The target is the CRISPR-associated endoribonuclease Cas2 from Bacillota.

Target sequence: MLVLVVYDINTKFKHGEKRLLKIGQKCHSYGRRVQNSTYECIVDQSEYLKLKKAILDIIEMEVDSVRFYNLGKNYRTKIEVYGLDNGIDVDDNLIF

Starting antibody Fv, numbered sequentially along each chain: VH: QVQLQESGPGLVKPSETLSLTCTVSGFELDEFVVHWVRQAPGKGLEWLGVIIYVDKSFYNTPFTSRLTISVDTSKNQFSLKLSSVTAADTAVYYCARSKSRRFEHWGQGTLVTVSS VL: EIVLTQSPDFQSVTPKEKVTITCRASQSVGLALHWYQQKPDQSPKLLIKHADTLESGIPSRFSGSGSGTDFTLTINSLEAEDAATYYCQQGRKKPLTFGQGTKLEIK

Modelled complex:
Amino acid sequence: MLVLVVYDINTKFKHGEKRLLKIGQKCHSYGRRVQNSTYECIVDQSEYLKLKKAILDIIEMEVDSVRFYNLGKNYRTKIEVYGLDNGIDVDDNLIF
Amino acid sequence: QVQLQESGPGLVKPSETLSLTCTVSGFELDEFVVHWVRQAPGKGLEWLGVIIYVDKSFYNTPFTSRLTISVDTSKNQFSLKLSSVTAADTAVYYCARSKSRRFEHWGQGTLVTVSS
Amino acid sequence: EIVLTQSPDFQSVTPKEKVTITCRASQSVGLALHWYQQKPDQSPKLLIKHADTLESGIPSRFSGSGSGTDFTLTINSLEAEDAATYYCQQGRKKPLTFGQGTKLEIK
Repeated sequence: MLVLVVYDINTKFKHGEKRLLKIGQKCHSYGRRVQNSTYECIVDQSEYLKLKKAILDIIEMEVDSVRFYNLGKNYRTKIEVYGLDNGIDVDDNLIF
Repeated sequence: QVQLQESGPGLVKPSETLSLTCTVSGFELDEFVVHWVRQAPGKGLEWLGVIIYVDKSFYNTPFTSRLTISVDTSKNQFSLKLSSVTAADTAVYYCARSKSRRFEHWGQGTLVTVSS
Repeated sequence: EIVLTQSPDFQSVTPKEKVTITCRASQSVGLALHWYQQKPDQSPKLLIKHADTLESGIPSRFSGSGSGTDFTLTINSLEAEDAATYYCQQGRKKPLTFGQGTKLEIK
């Protein structure tokens, strides 16, 4: 299934830059960045649980936010892309 | 090593203001989020509130009119003031450092008794 | 406000037995459910974070499970030092709330 992870990390709060880096690294293990602070992650249920716990362990809920959108297995019909498609380019070795 | 230490008067008269200080070491208050939690004798734990740096405070609903939480980052001090106290405010008061709204480090607590 | 209800309120147990404590939330807390141990005259101590993840330094006889509204803390092969009051706590929504506690005593 595809899970869209959208996060907003307050880098003005102490350790915010470290939290931002760690969240990106965890999301990158399961997917690709498609926008600033937005990842499309391809996961099964066990991987989804692990990803959620890892992100919840990193964020400071008083200053940060994260959203998980489960688009399911038939996710390609639910996604429309206009303009630059950085996620596809990165995944297909078109952009690093 | 991380330490939190609560201090303040052990006895407060009804209708007066309870005032407590949490002094921290091993970390800076402006680097972490610290909360106040209390426990009436023989009872469970009750979350009181949090201050997020100097910008925002959030208080548990019953305390919104009586509670002020503040921080002085230059002194590594986190403070609590509770006005118009009654016997129901008798409790052990803790300060605790949180991460993602879970409490990883706690002070040893200070008992405050509200009595005539 | 999210109410957490623990069961049982009290349990007297024999060493080496398995102990199960439940926590039920009035609405979903997802994975934001944490377990604490409090011994007499001591501060609470974090045991389990995110429902099932053991905190560093906590013995492996402790485990947690659940998500959403129903959660379980399990102590496999209880030891005498485990006599304490146990609390669940939700971190999903403010105000943060605790269960009423479960007191374990050794027979």

All structures and binding outcomes described here are computed predictions, and none is a measurement.

Trial 1 introduces heavy-chain Glu31Asp in CDR-H1 and scores level with the starting design, which remains the incumbent. Glutamate rests against target His15, and the shorter aspartate keeps that contact and the negative charge while also touching Lys14, to no evident benefit.

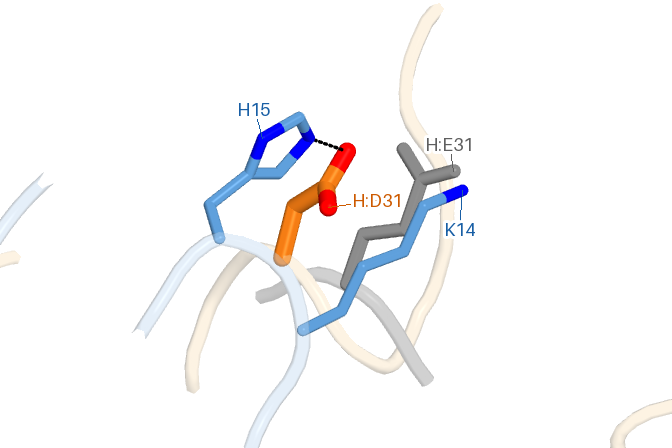
Heavy-chain Glu31Asp, with the old side chain in gray, the new one in orange, and target Lys14 and His15 in blue. Each close-up shows one of several predicted models, with close polar atoms joined by dashes; only those that persist from model to model count as bonds in the text.

In trial 2, heavy-chain Arg102Tyr in CDR-H3 leaves predicted binding about the same and is not kept. A salt bridge to target Asp57 becomes a hydrogen bond, and heavy-chain Ser100 loses its packing against target Met61. A neutral donor can apparently stand in for the positive charge here.

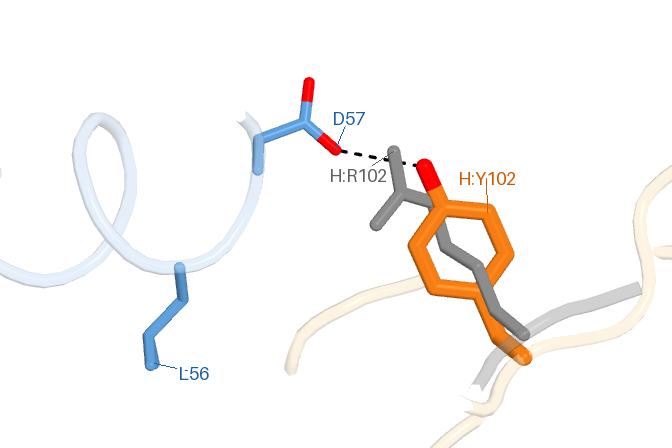
Heavy-chain Arg102Tyr beside target Leu56 and Asp57.

Trial 3, heavy-chain Phe32Leu in CDR-H1, makes little predicted difference, so the incumbent stands. Phenylalanine only grazes target Phe13, and leucine makes no consistent contact, suggesting that the ring contributes little. Heavy-chain Val33 also loses contact with target Glu62.

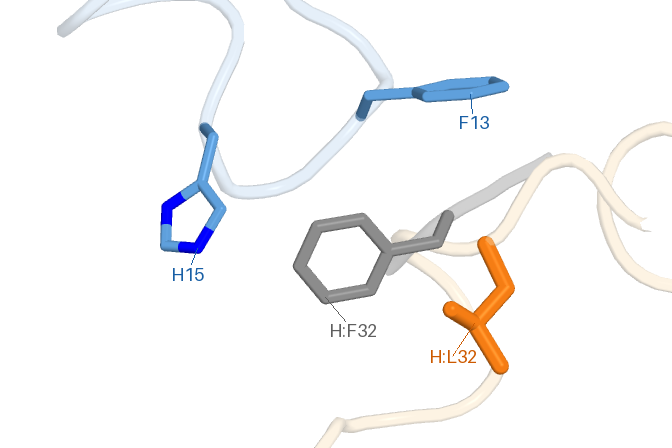
Heavy-chain Phe32Leu with target Phe13 and His15.

Trial 4 makes the framework mutation light-chain Lys49Asp, which is predicted to bind far worse and is discarded. Lysine forms a salt bridge with target Asp57, whereas the mutant cannot be placed reliably on the target. Reversing the charge probably turns attraction into repulsion.

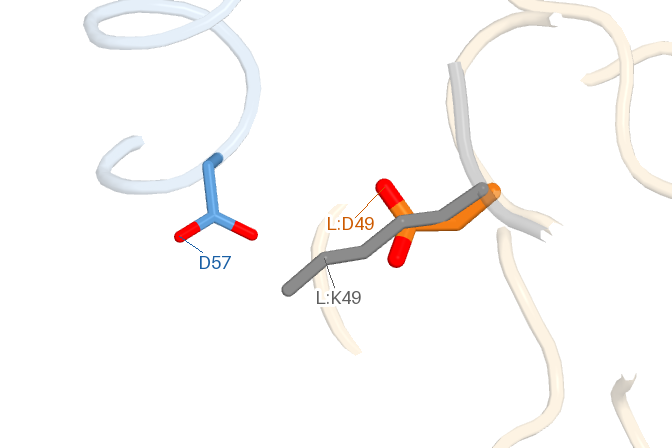
Light-chain Lys49Asp and target Asp57.

Heavy-chain Glu31Val, in trial 5, scores about even with the incumbent and is set aside. Contact shifts from target His15 to Phe13, and heavy-chain Asp30 gains a hydrogen bond to the backbone of target Lys14. With acidic and hydrophobic side chains faring alike, this position seems permissive.

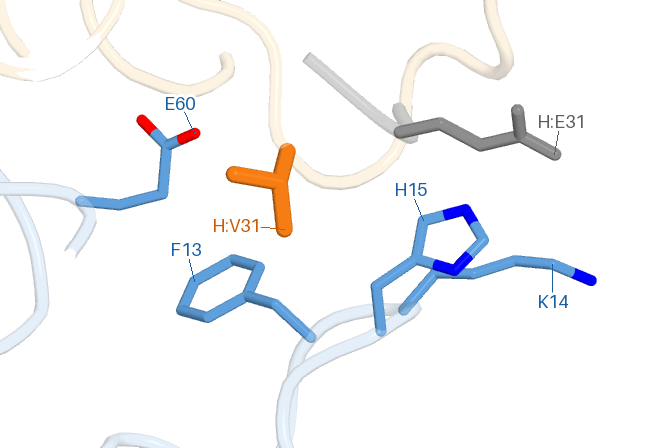
Heavy-chain Glu31Val among target Phe13, Lys14, His15 and Glu60.

Trial 6, heavy-chain Ser100Gln in CDR-H3, brings a large predicted loss and is dropped. Serine hydrogen-bonds to the backbone of target Leu56 and Ile59 and lies against Met61. No dependable complex emerges with glutamine, which is polar too but probably too long to sit so near the target's main chain.

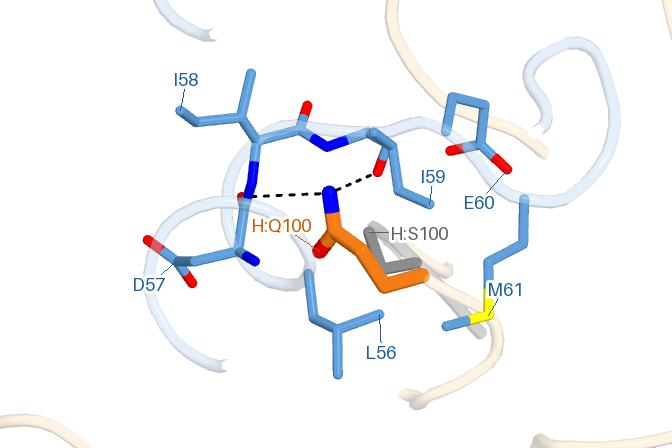
Heavy-chain Ser100Gln with target Leu56 through Met61.

In trial 7, heavy-chain Ser100Arg scores far below the incumbent and is rejected. Serine's backbone hydrogen bonds give way to an uncertain binding mode. Although the nearby target residues include acids, a positive charge does not help, which again suggests a limit on size.

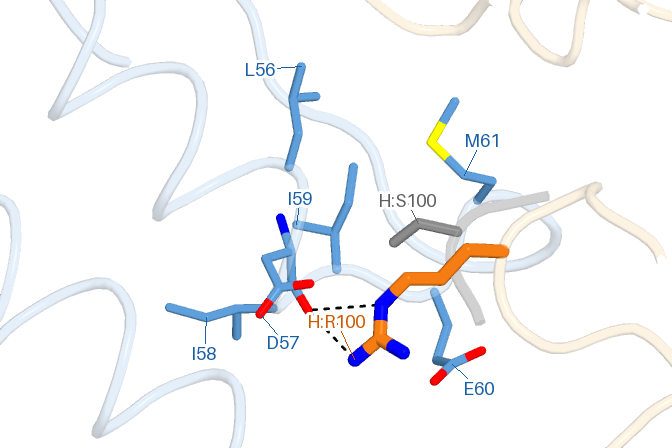
Heavy-chain Ser100Arg with target Leu56 through Met61.

Trial 8 introduces heavy-chain Lys99His in CDR-H3, which is predicted to bind better and becomes the incumbent. Lysine hydrogen-bonds to the backbone of target Asp57, and histidine engages that of Ile59 as well. Next door, heavy-chain Ser100 gives up its hydrogen bond to target Leu56 but gains one to the Met61 backbone and another, through its own backbone, to Glu60. The compact imidazole, able to donate and accept hydrogen bonds, may seat CDR-H3 more snugly along this target loop.

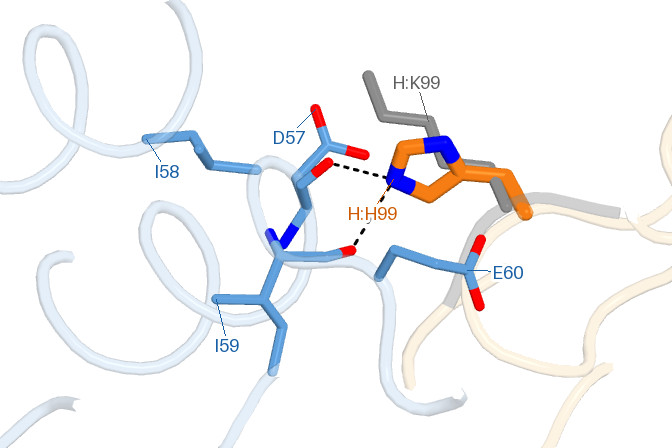
Heavy-chain Lys99His beside target Asp57 through Glu60.

Trial 9 adds light-chain His50Asp in CDR-L2, at a large predicted loss, and is not carried forward. Histidine packs against target Leu56 and Asp57, whereas aspartate puts a like charge next to Asp57. Lost ring packing, compounded by repulsion, is a plausible cause. Elsewhere, heavy-chain Glu28 gains a salt bridge to target Lys14, and heavy-chain Tyr53 loses contact with target Val63.

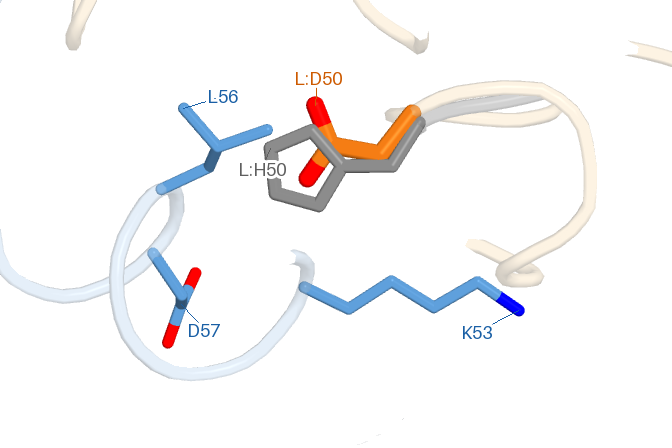
Light-chain His50Asp with target Lys53, Leu56 and Asp57.

With light-chain His50Lys, trial 10 is predicted to bind far worse, and histidine stays. Its contacts with target Leu56 and Asp57 are replaced by a poorly defined complex. Lysine could in principle pair with Asp57, so the failure of both charges suggests that the ring's fit matters most.

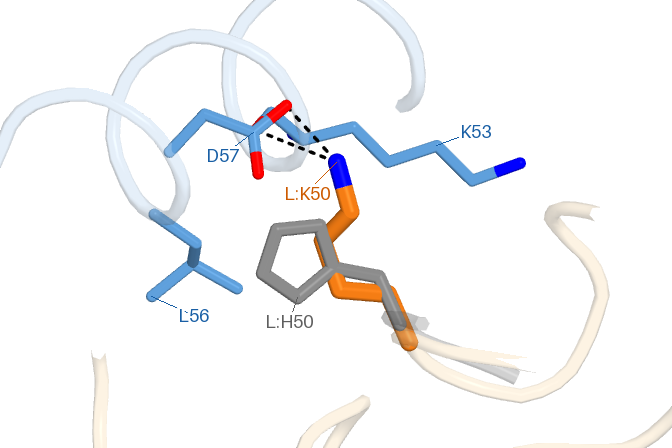
Light-chain His50Lys with target Lys53, Leu56 and Asp57.

Trial 11 repeats heavy-chain Ser100Gln, now alongside His99, and scores far below the incumbent, which is retained. Serine here hydrogen-bonds with target Ile59, Glu60 and Met61, while the glutamine variant again finds no reliable placement. The rearranged contacts seem to leave no more room than before.

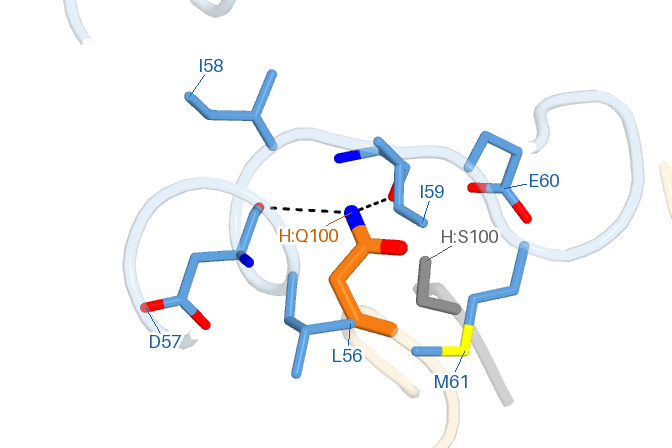
Heavy-chain Ser100Gln and the target segment from Leu56 to Met61.

In trial 12, heavy-chain Val33Glu in CDR-H1 gives a large predicted loss and is discarded. Valine sits against target Glu62, and with glutamate the binding mode becomes uncertain. A longer, negative side chain is probably repelled by this acidic loop.

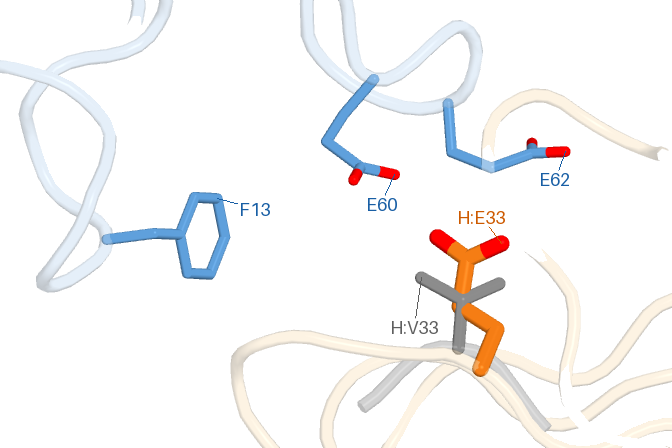
Heavy-chain Val33Glu with target Phe13, Glu60 and Glu62.

Trial 13, heavy-chain Arg101His in CDR-H3, is predicted to bind far worse and is dropped. Histidine preserves the packing against target Met61 and Glu62 but not the salt bridge to Glu62. Light-chain Lys94 also loses its bridge to that residue, and heavy-chain Tyr53 parts from target Val63. Heavy-chain His35 and Ser98 gain hydrogen bonds to target Glu62, but these apparently cannot replace charge pairing.

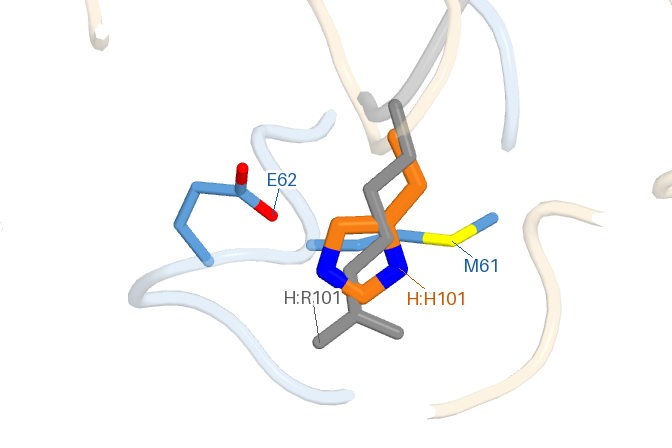
Heavy-chain Arg101His beside target Met61 and Glu62.

Heavy-chain Ser98Arg in CDR-H3, tested in trial 14, scores far below the incumbent and is not kept. Serine only brushes target Glu60, yet the arginine variant yields no trustworthy complex. So slight a contact does not explain the loss, although the added bulk may distort CDR-H3.

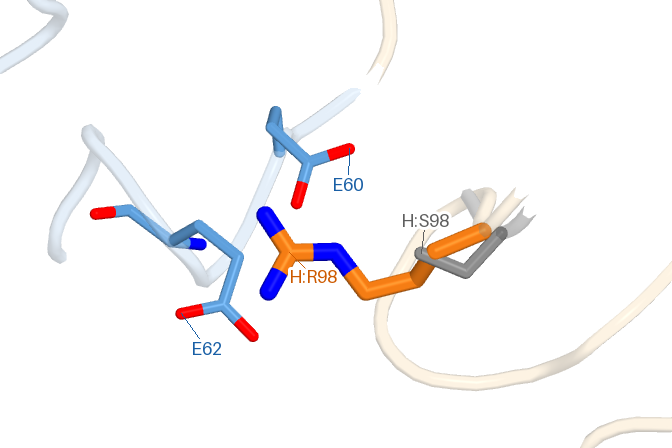
Heavy-chain Ser98Arg, overlaid on the earlier design's pose, with target Glu60 and Glu62.

Trial 15 makes heavy-chain Arg102Trp, a large predicted loss that leaves the incumbent in place. The salt bridge to target Asp57 disappears, and tryptophan merely skims Leu56 and Asp57. Since tyrosine bonds to Asp57 and is tolerated in the starting design, the missing polar interaction is a likelier cause than aromatic character.

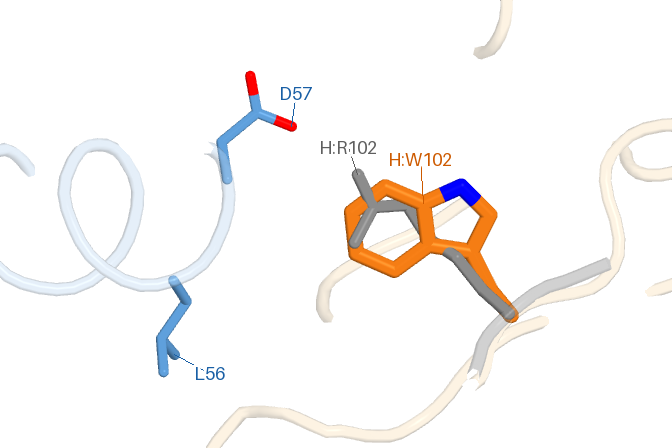
Heavy-chain Arg102Trp beside target Leu56 and Asp57.

In trial 16, heavy-chain Asp30Glu in CDR-H1 brings a predicted gain and joins Lys99His in the incumbent. Aspartate has no consistent target contact, and glutamate, longer by a methylene group, just reaches target Phe13. This marginal contact does not by itself account for the gain.

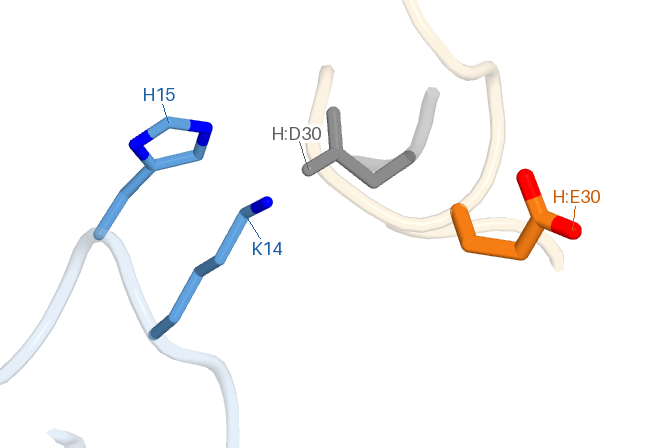
Heavy-chain Asp30Glu with target Lys14 and His15.

Trial 17, heavy-chain Phe32Asn, is predicted to bind about as well as the incumbent and is not adopted. Phenylalanine now lies against target His15, whereas asparagine has no lasting contact. Heavy-chain Glu31 gains hydrogen bonds to the backbone of target His15 and Gly16, while heavy-chain His99 loses its packing against target Glu60. These changes may offset one another, and as with leucine, the ring seems dispensable.

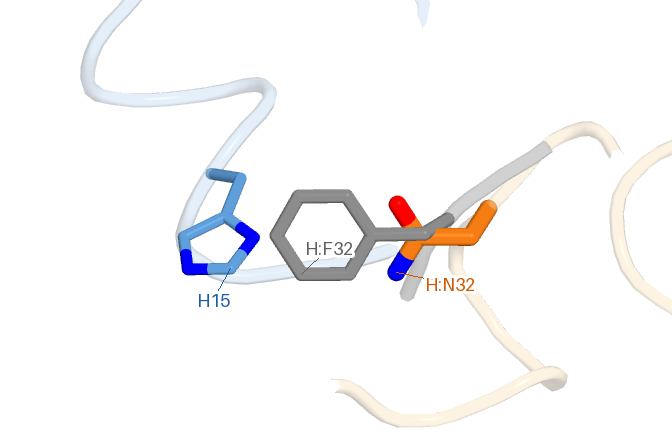
Heavy-chain Phe32Asn and target His15.

Trial 18 introduces heavy-chain Ile52Leu in CDR-H2, which scores below the incumbent and is rejected. Both isomers pack against target Glu62, but their surroundings differ. Heavy-chain Phe32 moves from target His15 to Lys14, heavy-chain Val33 replaces Glu31 against target Phe13, heavy-chain His99 gains a hydrogen bond to target Lys14, and heavy-chain Tyr53 loses target Val63. The altered branching may nudge the heavy chain into a less favorable fit.

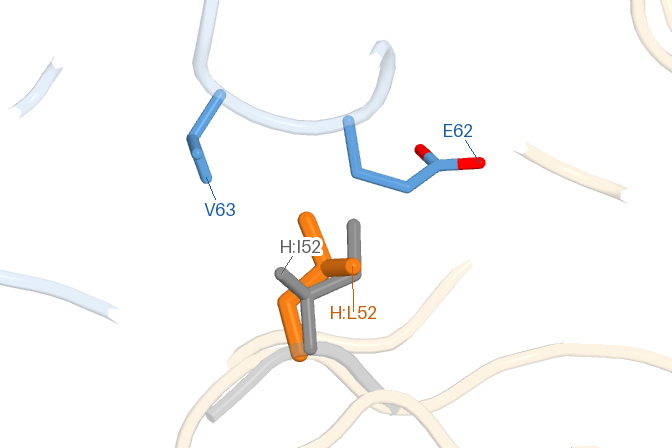
Heavy-chain Ile52Leu beside target Glu62 and Val63.

The best design overall carries heavy-chain Asp30Glu and Lys99His. It is predicted to bind far better than the starting design, with moderate confidence in the modelled interface.

Final sequence: VH: QVQLQESGPGLVKPSETLSLTCTVSGFELEEFVVHWVRQAPGKGLEWLGVIIYVDKSFYNTPFTSRLTISVDTSKNQFSLKLSSVTAADTAVYYCARSHSRRFEHWGQGTLVTVSS VL: EIVLTQSPDFQSVTPKEKVTITCRASQSVGLALHWYQQKPDQSPKLLIKHADTLESGIPSRFSGSGSGTDFTLTINSLEAEDAATYYCQQGRKKPLTFGQGTKLEIK

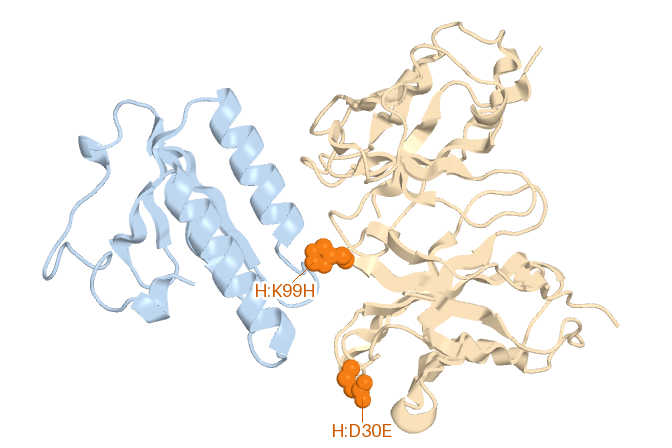
The final complex, with the target in pale blue, the binder in pale orange, and heavy-chain Glu30 and His99 as orange spheres.

The predictions favor a binder whose CDR-H3 follows the target backbone from Asp57 to Met61, with histidine at heavy-chain position 99 and a small, polar serine at 100. They also favor partners for the target's acids. Asp57 pairs with light-chain Lys49 and with arginine or tyrosine at heavy-chain 102, and Glu62 pairs with heavy-chain Arg101 and light-chain Lys94. Among the side chains tried, packing is best served by the beta-branched heavy-chain Val33 and Ile52 against target Glu62, and by the light-chain His50 ring against the target helix around Leu56. Glutamate is preferred to aspartate at heavy-chain 30, for unclear reasons, while 31 and 32 tolerate varied side chains. The predictions disfavor acids facing target Asp57 or Glu62, long side chains at heavy-chain 98 or 100, either charge in place of light-chain His50, and mutations that give up the salt bridge at heavy-chain 101 or the polar bond at 102.